User: What surface does this minibinder cover on its target, dephospho-CoA kinase from Actinomycetota?

Target: MRQKVASADSRYLAMLIVGLTGGMGVGKSTVAQLLSEKGAKVIDVDALGRQIIEAGGSAVSDVIRRFGPAVASGDGGINRAALAEIVFGDEEQLTALEEISHPAINDLLDQTVEEIQSRDSIVVYDMAVLVESRLGCDTQHPYEVVVVVEAPMSDRLERLKNQRGIAESDALARIELQASDEERRAVAQFIIANGGDLDSLADATIELWDQLELLLESKNS

Starting binder: MSKEELIELLKSKRFRTARLQTKSGRKEFLKQIKQFQSEIKLFQIYFRKPYRKSYLISFLFGDFI

In silico complex, binder last:
């Protein structure tokens, strides 16, 4: 087992790996930021997904080989719009993309985790697609605990309209493509209800953090 | 097994998550992490196809809050 050591006393301790997810407009990024402020090592898995196909990304050559030179960008990365046009609505092409991208993202995730120097850390995989994918599962460091952020649909739609300019009909169509609240709840250990008030969300996040620390403590005892 | 039946099965196992408030419950959950991960895998693989467009939105466009 590879171990990143902060001190001799901590090198035999195990990390707690947490999967953080939620639907569009629930405020997942706010919870992730609050956990980071408490000391979590938050990994933005969605950003890793973009990184593997940006210039210098580990999946760029394989994506071009599979989908052709038309998906290459002049900057050395992948033209996301061109790639999306090929795979959107085409199950075979989407499967081919997933077969390239999922291993690449999970490899990068493992590399990121293995560089964490404190092995007694709470690590958070911040991912919009948890139920929907094997990201963070088919890795050397699979998530062990699932935290779901939820919010009332009216709050989600208002947030998406005001913050992203997404019309309600478009927002609802995108939300329908994601896992339902019931499907996320089926796998969640913890649910954070975001009622729209930041102070209440911070309080709920502190309560979650305390519980995660107790779970880490139990894992290392 | 239907999707709804699998959801209900997984939700019935959430009684373990309610026990995370106690030391004994946390230790019991930790002993069952591999089983939990296998149950999630079954759920994700069995029903994965309905969510493939969500992967495209998240992965290619990064347009989530």
């Amino acid at each position: 087992m590879r171990q990143k050591v902060a001190s001799a006393d901590s090198r035999y301790l195990a990390m707690l790996i947490v999967g953080l997810t939620g639907g569009m407009g629930v405020g997942k990024s706010t919870v992730a930021q609050l956990l980071s402020e408490k000391g979590a090592k938050v990994i933005d898995v969605d950003a890793l997904g973009r990184q593997i196909i940006e210039a210098g990304g580990s999946a760029v050559s394989d994506v071009i080989r599979r989908f052709g030179p038309a998906v290459a960008s002049g900057d050395g990365g992948i033209n996301r719009a061109a790639l999306a046009e090929i795979v959107f609505g085409d199950e075979e092409q989407l499967t081919a993309l997933e077969e390239i991208s999922h291993p690449a993202i999970n490899d990068l995730l493992d590399q990121t985790v293995e560089e964490i120097q404190s092995r007694d850390s709470i690590v958070v995989y911040d991912m919009a697609v948890l139920v929907e994918s094997r990201l963070g599962c088919d890795t050397q460091h699979p998530y062990e605990v699932v935290v779901v952020v939820e919010a009332p649909m009216s709050d989600r739609l208002e947030r998406l309209k005001n913050q992203r300019g997404i019309a309600e009909s478009d927002a609802l169509a995108r939300i329908e493509l994601q896992a339902s609240d019931e499907e996320r709840r089926a796998v969640a250990q913890f649910i954070i209800a975001n009622g729209g008030d930041l102070d209440s969300l911070a309080d709920a996040t502190i309560e979650l953090w305390d519980q995660l620390e107790l779970l880490l403590e139990s894992k290392n005892s | 097994m239907s999707k709804e039946e699998l959801i209900e099965l997984l939700k019935s196992k959430r009684f373990r998550t309610a026990r995370l408030q106690t030391k004994s419950g946390r230790k019991e959950f930790l002993k069952q992490i591999k089983q939990f991960q296998s149950e999630i895998k079954l759920f994700q693989i069995y029903f994965r196809k309905p969510y493939r467009k969500s992967y495209l939105i998240s992965f290619l466009f990064g347009d989530f809050i």

Model: It covers a long, largely helical stretch, from a hydrophobic patch around Phe88, past Val131 and the acidic Glu183, to the last helix around Leu215. Nothing here is measured: structures and binding effects are all computed predictions. Residues numbered up to 65 are the binder's unless marked otherwise, and higher ones are the target's.

User: What's the predicted effect of phenylalanine 36 to glutamine, tyrosine 51 to phenylalanine and isoleucine 65 to serine?

Model: Neutral, so the starting design stays. Gln36 and Ser65 trade packing for hydrogen bonds to Gln189 and Arg164, respectively. Phe51 loses the hydrogen bond to Glu183 but reaches Val131. These changes may offset one another.

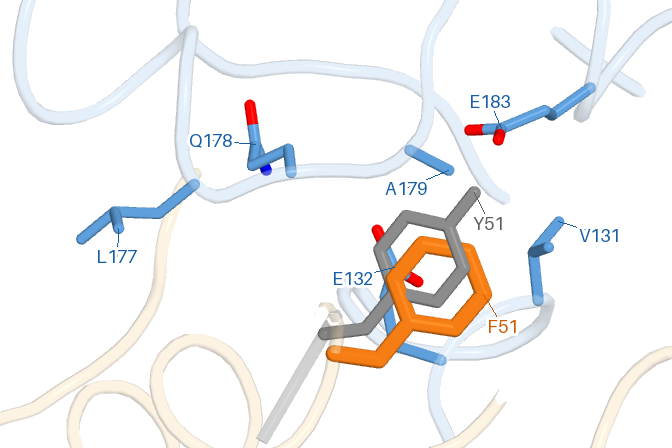
Tyrosine 51 to phenylalanine near Val131 and Glu183, with the old side chain gray, the new one orange and target residues blue. Each close-up shows one of several predicted models, with close polar atoms joined by dashes; the discussion ignores those that don't recur across predictions.

User: I only have budget for variants that improve binding. Does phenylalanine 43 to serine, with tyrosine 55 to threonine and phenylalanine 64 to aspartate, qualify?

Model: It doesn't; predicted binding drops sharply, and no reliable pose emerges. The swaps remove rings that lay against Val187, His102 and Ala128, probably sacrificing too much packing.

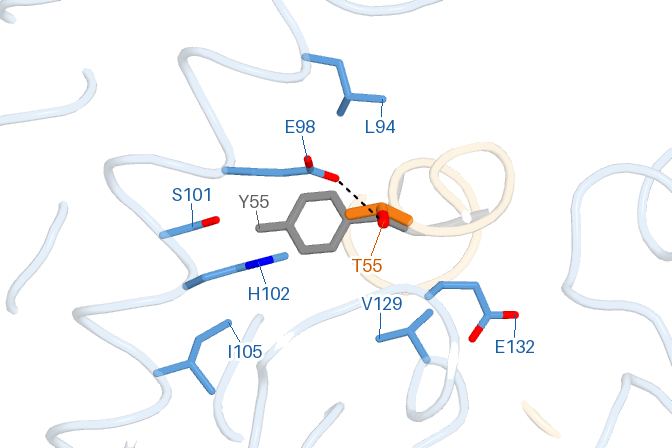
Tyrosine 55 to threonine near Glu98, Ser101 and His102.

User: Is binding better after glutamine 21 to lysine, phenylalanine 43 to methionine and serine 54 to asparagine?

Model: Better, yes, by prediction, and all three carry forward. Lys21 loses the hydrogen bond to Gln211, Met43 keeps only Val187, and Asn54 keeps only Leu177. Arg14 gains packing on Val187, but these mostly thinner contacts don't explain the improvement.

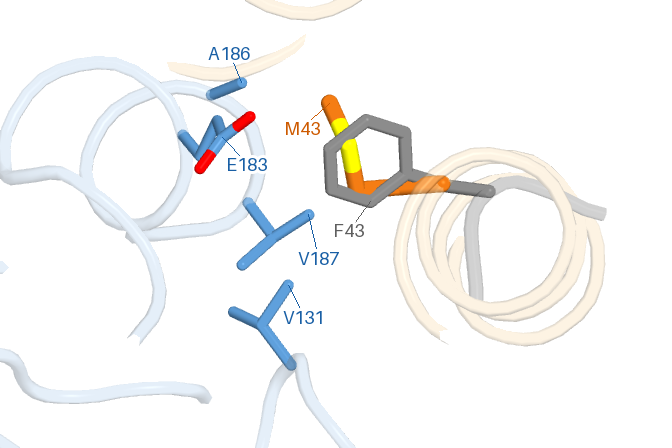
Phenylalanine 43 to methionine near Val131, Glu183 and Val187.

User: Lysine 3 to methionine with phenylalanine 47 to valine would impair recognition of the target. True?

Model: Not true; recognition is predicted to improve, and both swaps join the best design so far. Met3 rests against Glu183 in place of a salt bridge. Val47 gives up Ala179 but keeps Val131, Glu132 and Glu183. A smaller side chain may fit more easily there, though neither swap is tested alone.

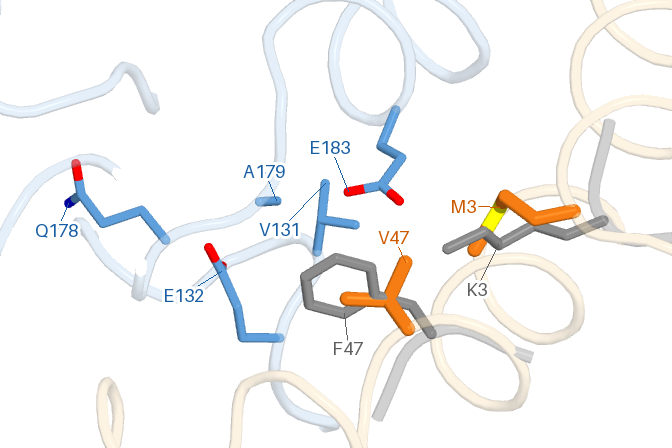
Phenylalanine 47 to valine and lysine 3 to methionine, with Val131 and Glu183.

User: Does a variant with lysine 27 to methionine, leucine 30 to lysine and isoleucine 33 to leucine gain or lose affinity?

Model: It loses a great deal of predicted affinity. Met27 drops the hydrogen bonds to Ser218 and Ser221, Lys30 leaves Leu215, and neighboring Arg26 loses Leu214 and Leu215. Leu33 still meets Glu144, so a loosened grip on the target's last helix is the likelier cause.

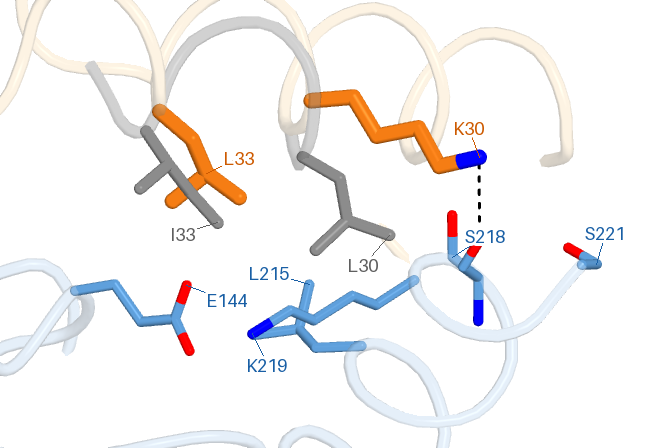
Leucine 30 to lysine and isoleucine 33 to leucine, with Glu144, Leu215 and Ser218.

User: What's the effect of phenylalanine 36 to methionine plus glutamine 37 to leucine?

Model: Strongly negative in the prediction, with the binder's placement uncertain. Phe36 lay against Gln189, and Gln37 made a hydrogen bond to Tyr143's backbone that leucine's side chain cannot. Since an earlier variant tolerated losing Phe36, suspicion leans toward position 37.

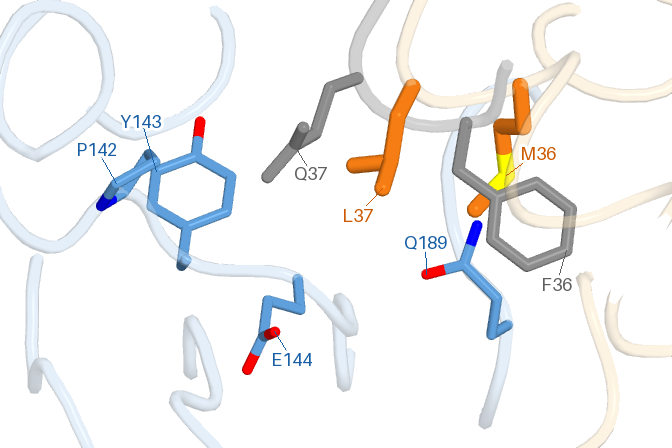
Glutamine 37 to leucine and phenylalanine 36 to methionine, overlaid on the earlier pose near Tyr143 and Gln189.

User: Does arginine 48 to histidine earn a place in my budget?

Model: It doesn't; computed binding falls steeply. Arg48 formed a salt bridge with Glu98, which the shorter, mostly uncharged histidine hardly reaches. Met3, Ile7 and Leu30 also lose contacts, suggesting that the bridge helps seat the whole binder.

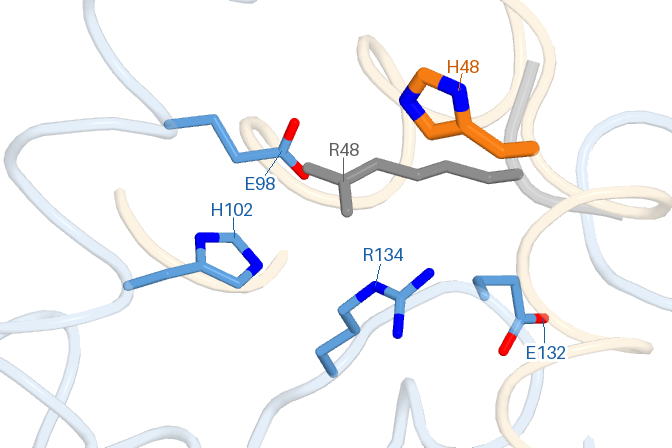
Arginine 48 to histidine near Glu98 and His102.

User: Is binding better after isoleucine 7 to alanine, lysine 53 to glutamate and leucine 56 to tyrosine, or not?

Model: It's predicted to be much worse. Ala7 loses Glu182 and Ala186, Glu53 leaves Leu177, and Tyr56 shifts from Val87 and Phe88 toward Leu97 and Glu98. Lost packing at any of these sites could be responsible.

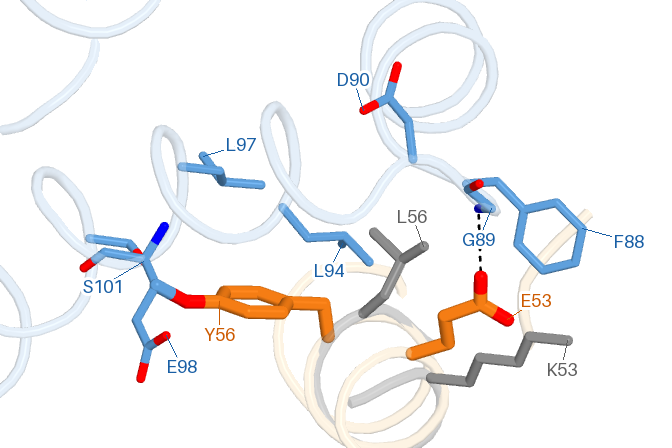
Leucine 56 to tyrosine and lysine 53 to glutamate near Phe88, Leu94 and Glu98.

User: Lysine 27 to valine, leucine 30 to valine and arginine 52 to glutamate would impair recognition. True?

Model: True; modelled recognition suffers badly, with no dependable pose. Glu52 puts a negative charge where arginine paired with Glu98, inviting repulsion. The valines may also forfeit Lys27's hydrogen bonds and Leu30's reach to Leu215.

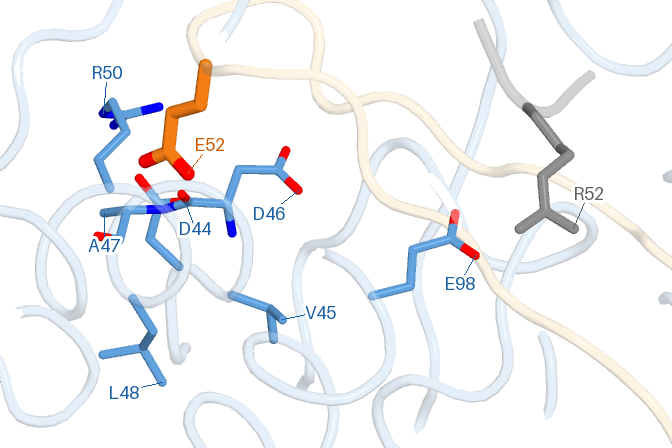
Arginine 52 to glutamate, overlaid on the earlier pose, with the target's Asp46, Arg50 and Glu98.

User: Is affinity gained or lost with arginine 26 to leucine, glutamine 37 to asparagine and glutamate 39 to asparagine?

Model: Lost, by a wide predicted margin, and the new contacts are uncertain. Leucine cannot reproduce Arg26's hydrogen bond to Ser218, and Asn37 may be too short to reach Tyr143's backbone. Glu39 only grazed Val187.

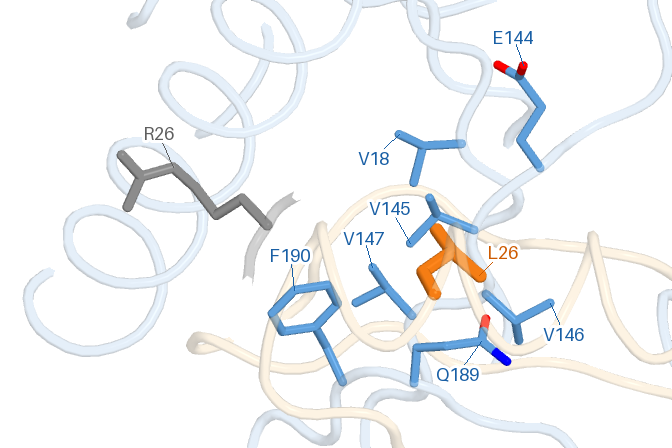
Arginine 26 to leucine, overlaid on the earlier pose, with Val145, Gln189 and Phe190.

User: What does lysine 53 to phenylalanine do to binding?

Model: Negative, and the predicted loss is large. Lys53 lay against Leu177, whereas the ring settles on Phe88 and Leu94. That looks chemically reasonable, so the contacts don't explain the result. Losing a positive charge near an acidic surface might matter.

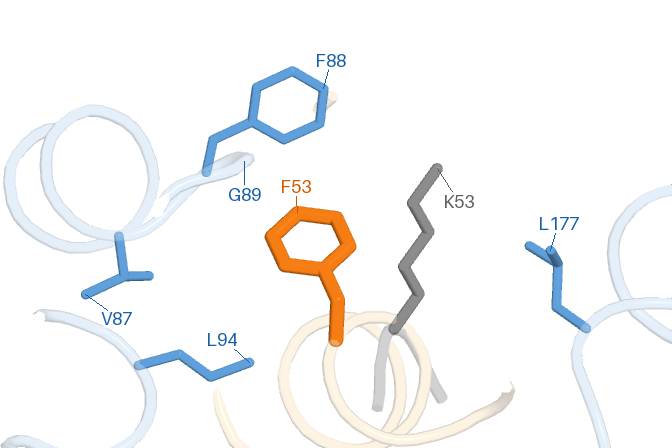
Lysine 53 to phenylalanine with Phe88, Leu94 and Leu177.

User: Does changing methionine 43 back to phenylalanine qualify for my budget?

Model: It doesn't; expected binding goes far down, and the binder has no convincing placement. Met43 fitted against Glu183 and Val187. The starting design accommodated a ring here, but the current one seems to need methionine's flexibility.

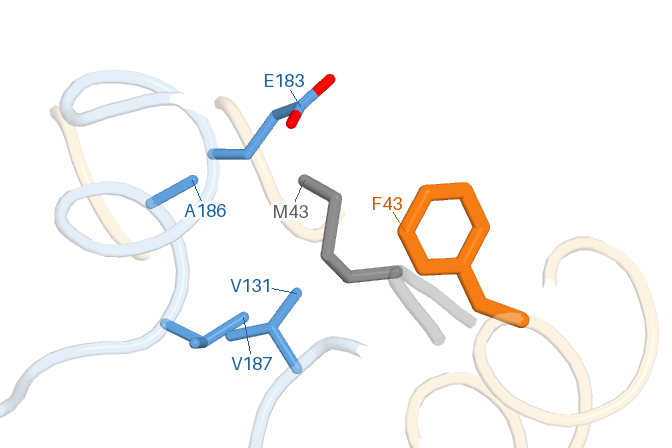
Methionine 43 to phenylalanine, overlaid on the earlier pose near Glu183 and Val187.

User: Is binding better after arginine 26 to lysine, asparagine 54 to arginine and leucine 56 to glycine?

Model: No, it's predicted to be far worse, without a trustworthy pose. Glycine removes Leu56's packing against Val87, Phe88 and Leu94 and may weaken the helix. Arg54 could crowd Leu177, and Lys26 may not match arginine's hold on Ser218. Their effects can't be separated.

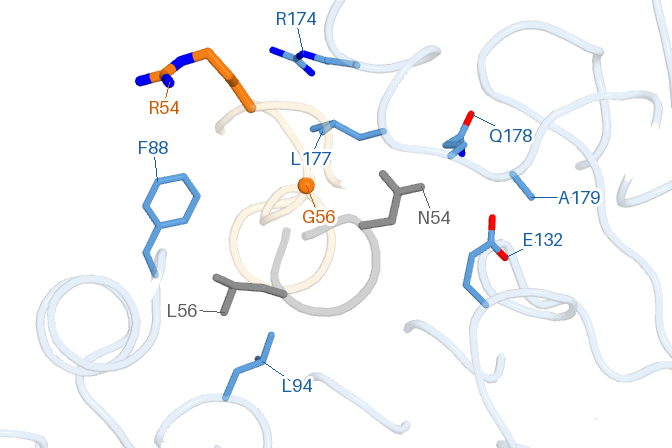
Asparagine 54 to arginine and leucine 56 to glycine, overlaid on the earlier pose, with Phe88 and Leu177.

User: Glutamate 39 to methionine would impair recognition. True?

Model: Not true; predicted recognition stays about steady, and the swap isn't kept. Glu39 only brushed Val187, and Met39 makes no lasting contact, so this position appears peripheral.

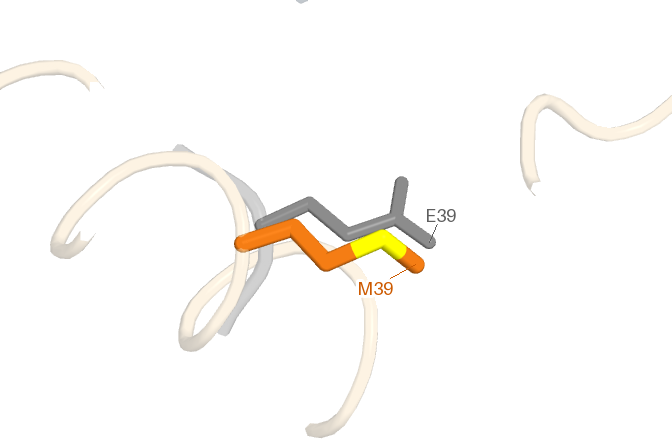
Glutamate 39 to methionine, with no target residue close enough to draw.

User: Does leucine 10 to asparagine, with tyrosine 51 to lysine and tyrosine 55 to phenylalanine, gain or lose affinity?

Model: It loses heavily in computed affinity. Asn10 scarcely reaches Ala186. Lys51 retains only packing against Gln178, shedding the ring's broad contact and its hydrogen bonds to Gln178 and Glu183. Phe55 still meets Glu98 and His102 but lacks the hydroxyl that bonded to Ser101. Each could contribute.

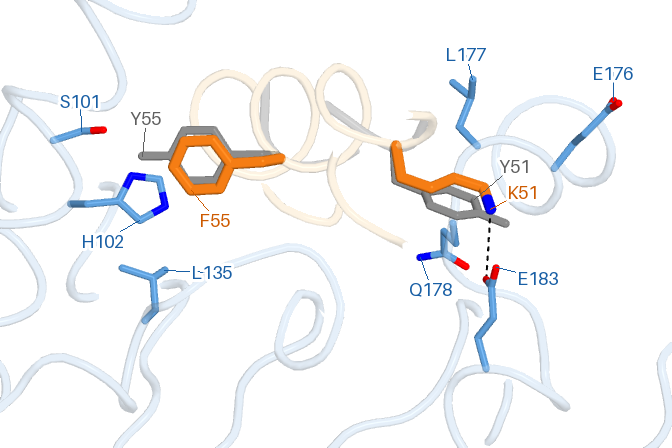
Tyrosine 51 to lysine and tyrosine 55 to phenylalanine, with Ser101, Gln178 and Glu183.

User: What's the effect of leucine 10 to asparagine with threonine 22 to serine?

Model: Markedly negative, as modelled. Asn10 keeps leucine's contact with Ala186 and adds a hydrogen bond to its backbone, yet Ile7, Met43 and Val47 each lose packing. Position 22 has no stable contact either way, so losing the hydrophobic leucine is the more plausible cause.

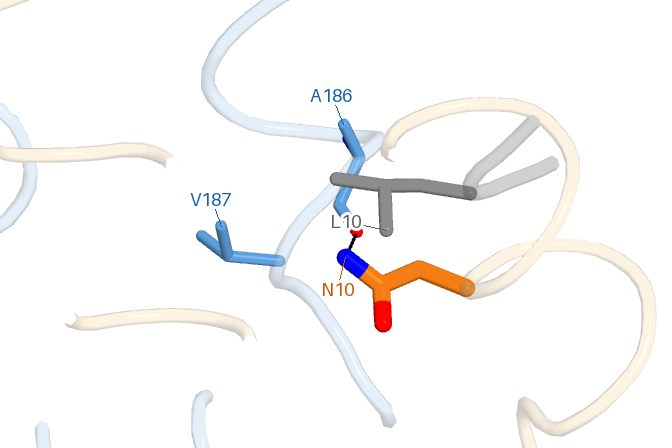
Leucine 10 to asparagine near Ala186 and Val187.

User: On the same budget, does asparagine 54 to alanine qualify?

Model: It qualifies; predicted binding goes up, making this the best design so far. Asn54 touched Leu177 and Gln178, while Ala54 sits against Glu132. Nearby, Tyr55 gains Leu135, Ser58 gains Val129 and Leu60 gains Arg80. Small, helix-favoring alanine probably lets this helix settle closer.

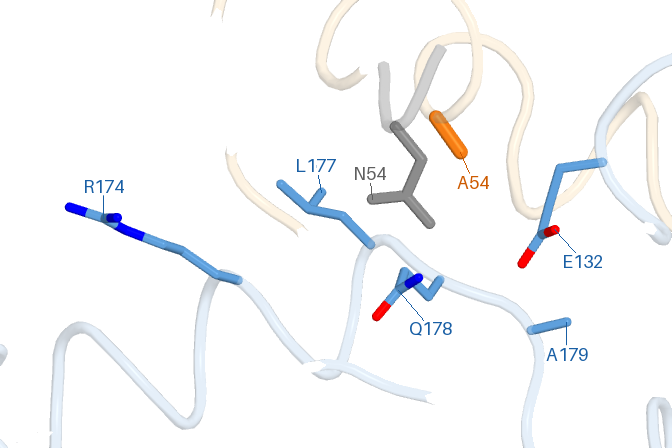
Asparagine 54 to alanine near Glu132, Leu177 and Gln178.

User: Is binding better after methionine 43 to phenylalanine and arginine 48 to tryptophan?

Model: No, the prediction is far worse. Phe43 keeps methionine's contacts and adds Ala186, while Trp48 touches Glu98 without the salt bridge. Both the ring at 43 and the loss of Arg48 fared poorly alone, so both may contribute.

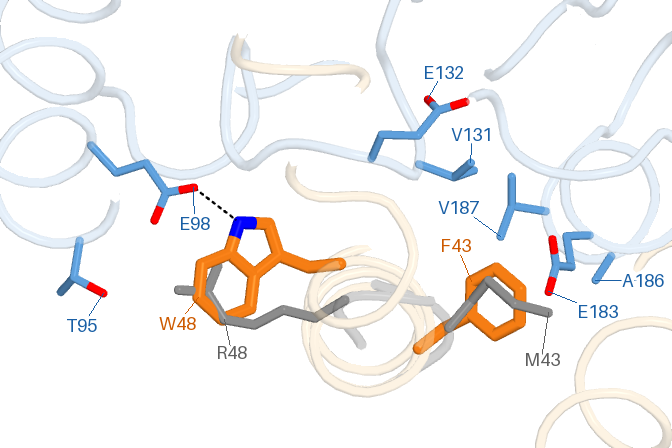
Methionine 43 to phenylalanine and arginine 48 to tryptophan, with Glu98, Val131 and Val187.

User: Which design is best overall, and what does this target want?

Model: The best carries lysine 3 to methionine, glutamine 21 to lysine, phenylalanine 43 to methionine, phenylalanine 47 to valine and serine 54 to alanine, by way of asparagine. It is predicted to bind far better than the start, with a confidently modelled interface.

Final binder: MSMEELIELLKSKRFRTARLKTKSGRKEFLKQIKQFQSEIKLMQIYVRKPYRKAYLISFLFGDFI

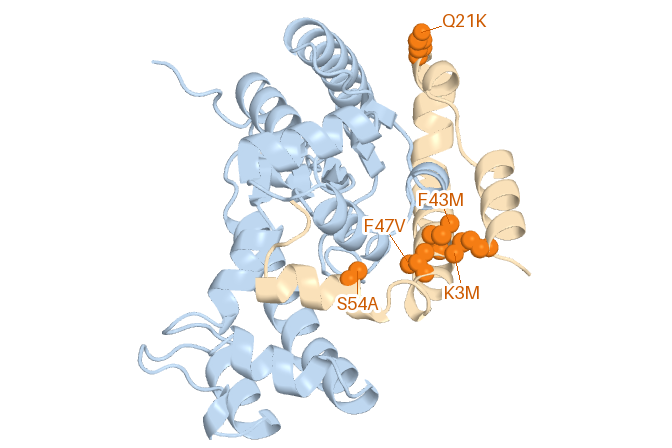
The final complex, with the target pale blue, the binder pale orange and side chains that differ from the start as orange spheres.

The predictions favor hydrophobic packing along the whole site: Ile7 and Leu10 against Ala186, Phe29 and Leu30 against Leu215, and Leu56, Phe59 and Leu60 in the patch around Phe88 and Leu97. Near Val131 and Glu132 they favor modest bulk, with flexible methionine at 43, small alanine at 54 and, less certainly, valine at 47.

They also favor arginines at 48 and 52 to pair with Glu98, and keeping lysine at 53. Hydrogen bonds complete the modelled interface: Arg26 and Lys27 hold the target's last helix, Arg14, Gln37 and Gln44 reach its backbone, and Tyr51 and Tyr55 bond to Glu183 and Ser101. Many of these roles rest only on contacts or grouped swaps.

The clearest things to avoid, judging by the predictions for single swaps, are losing the Arg48 salt bridge and putting phenylalanine at 43 or 53. Grouped swaps also caution against a polar residue at 10, an acid at 52, and replacing Leu30, Gln37 or Leu56.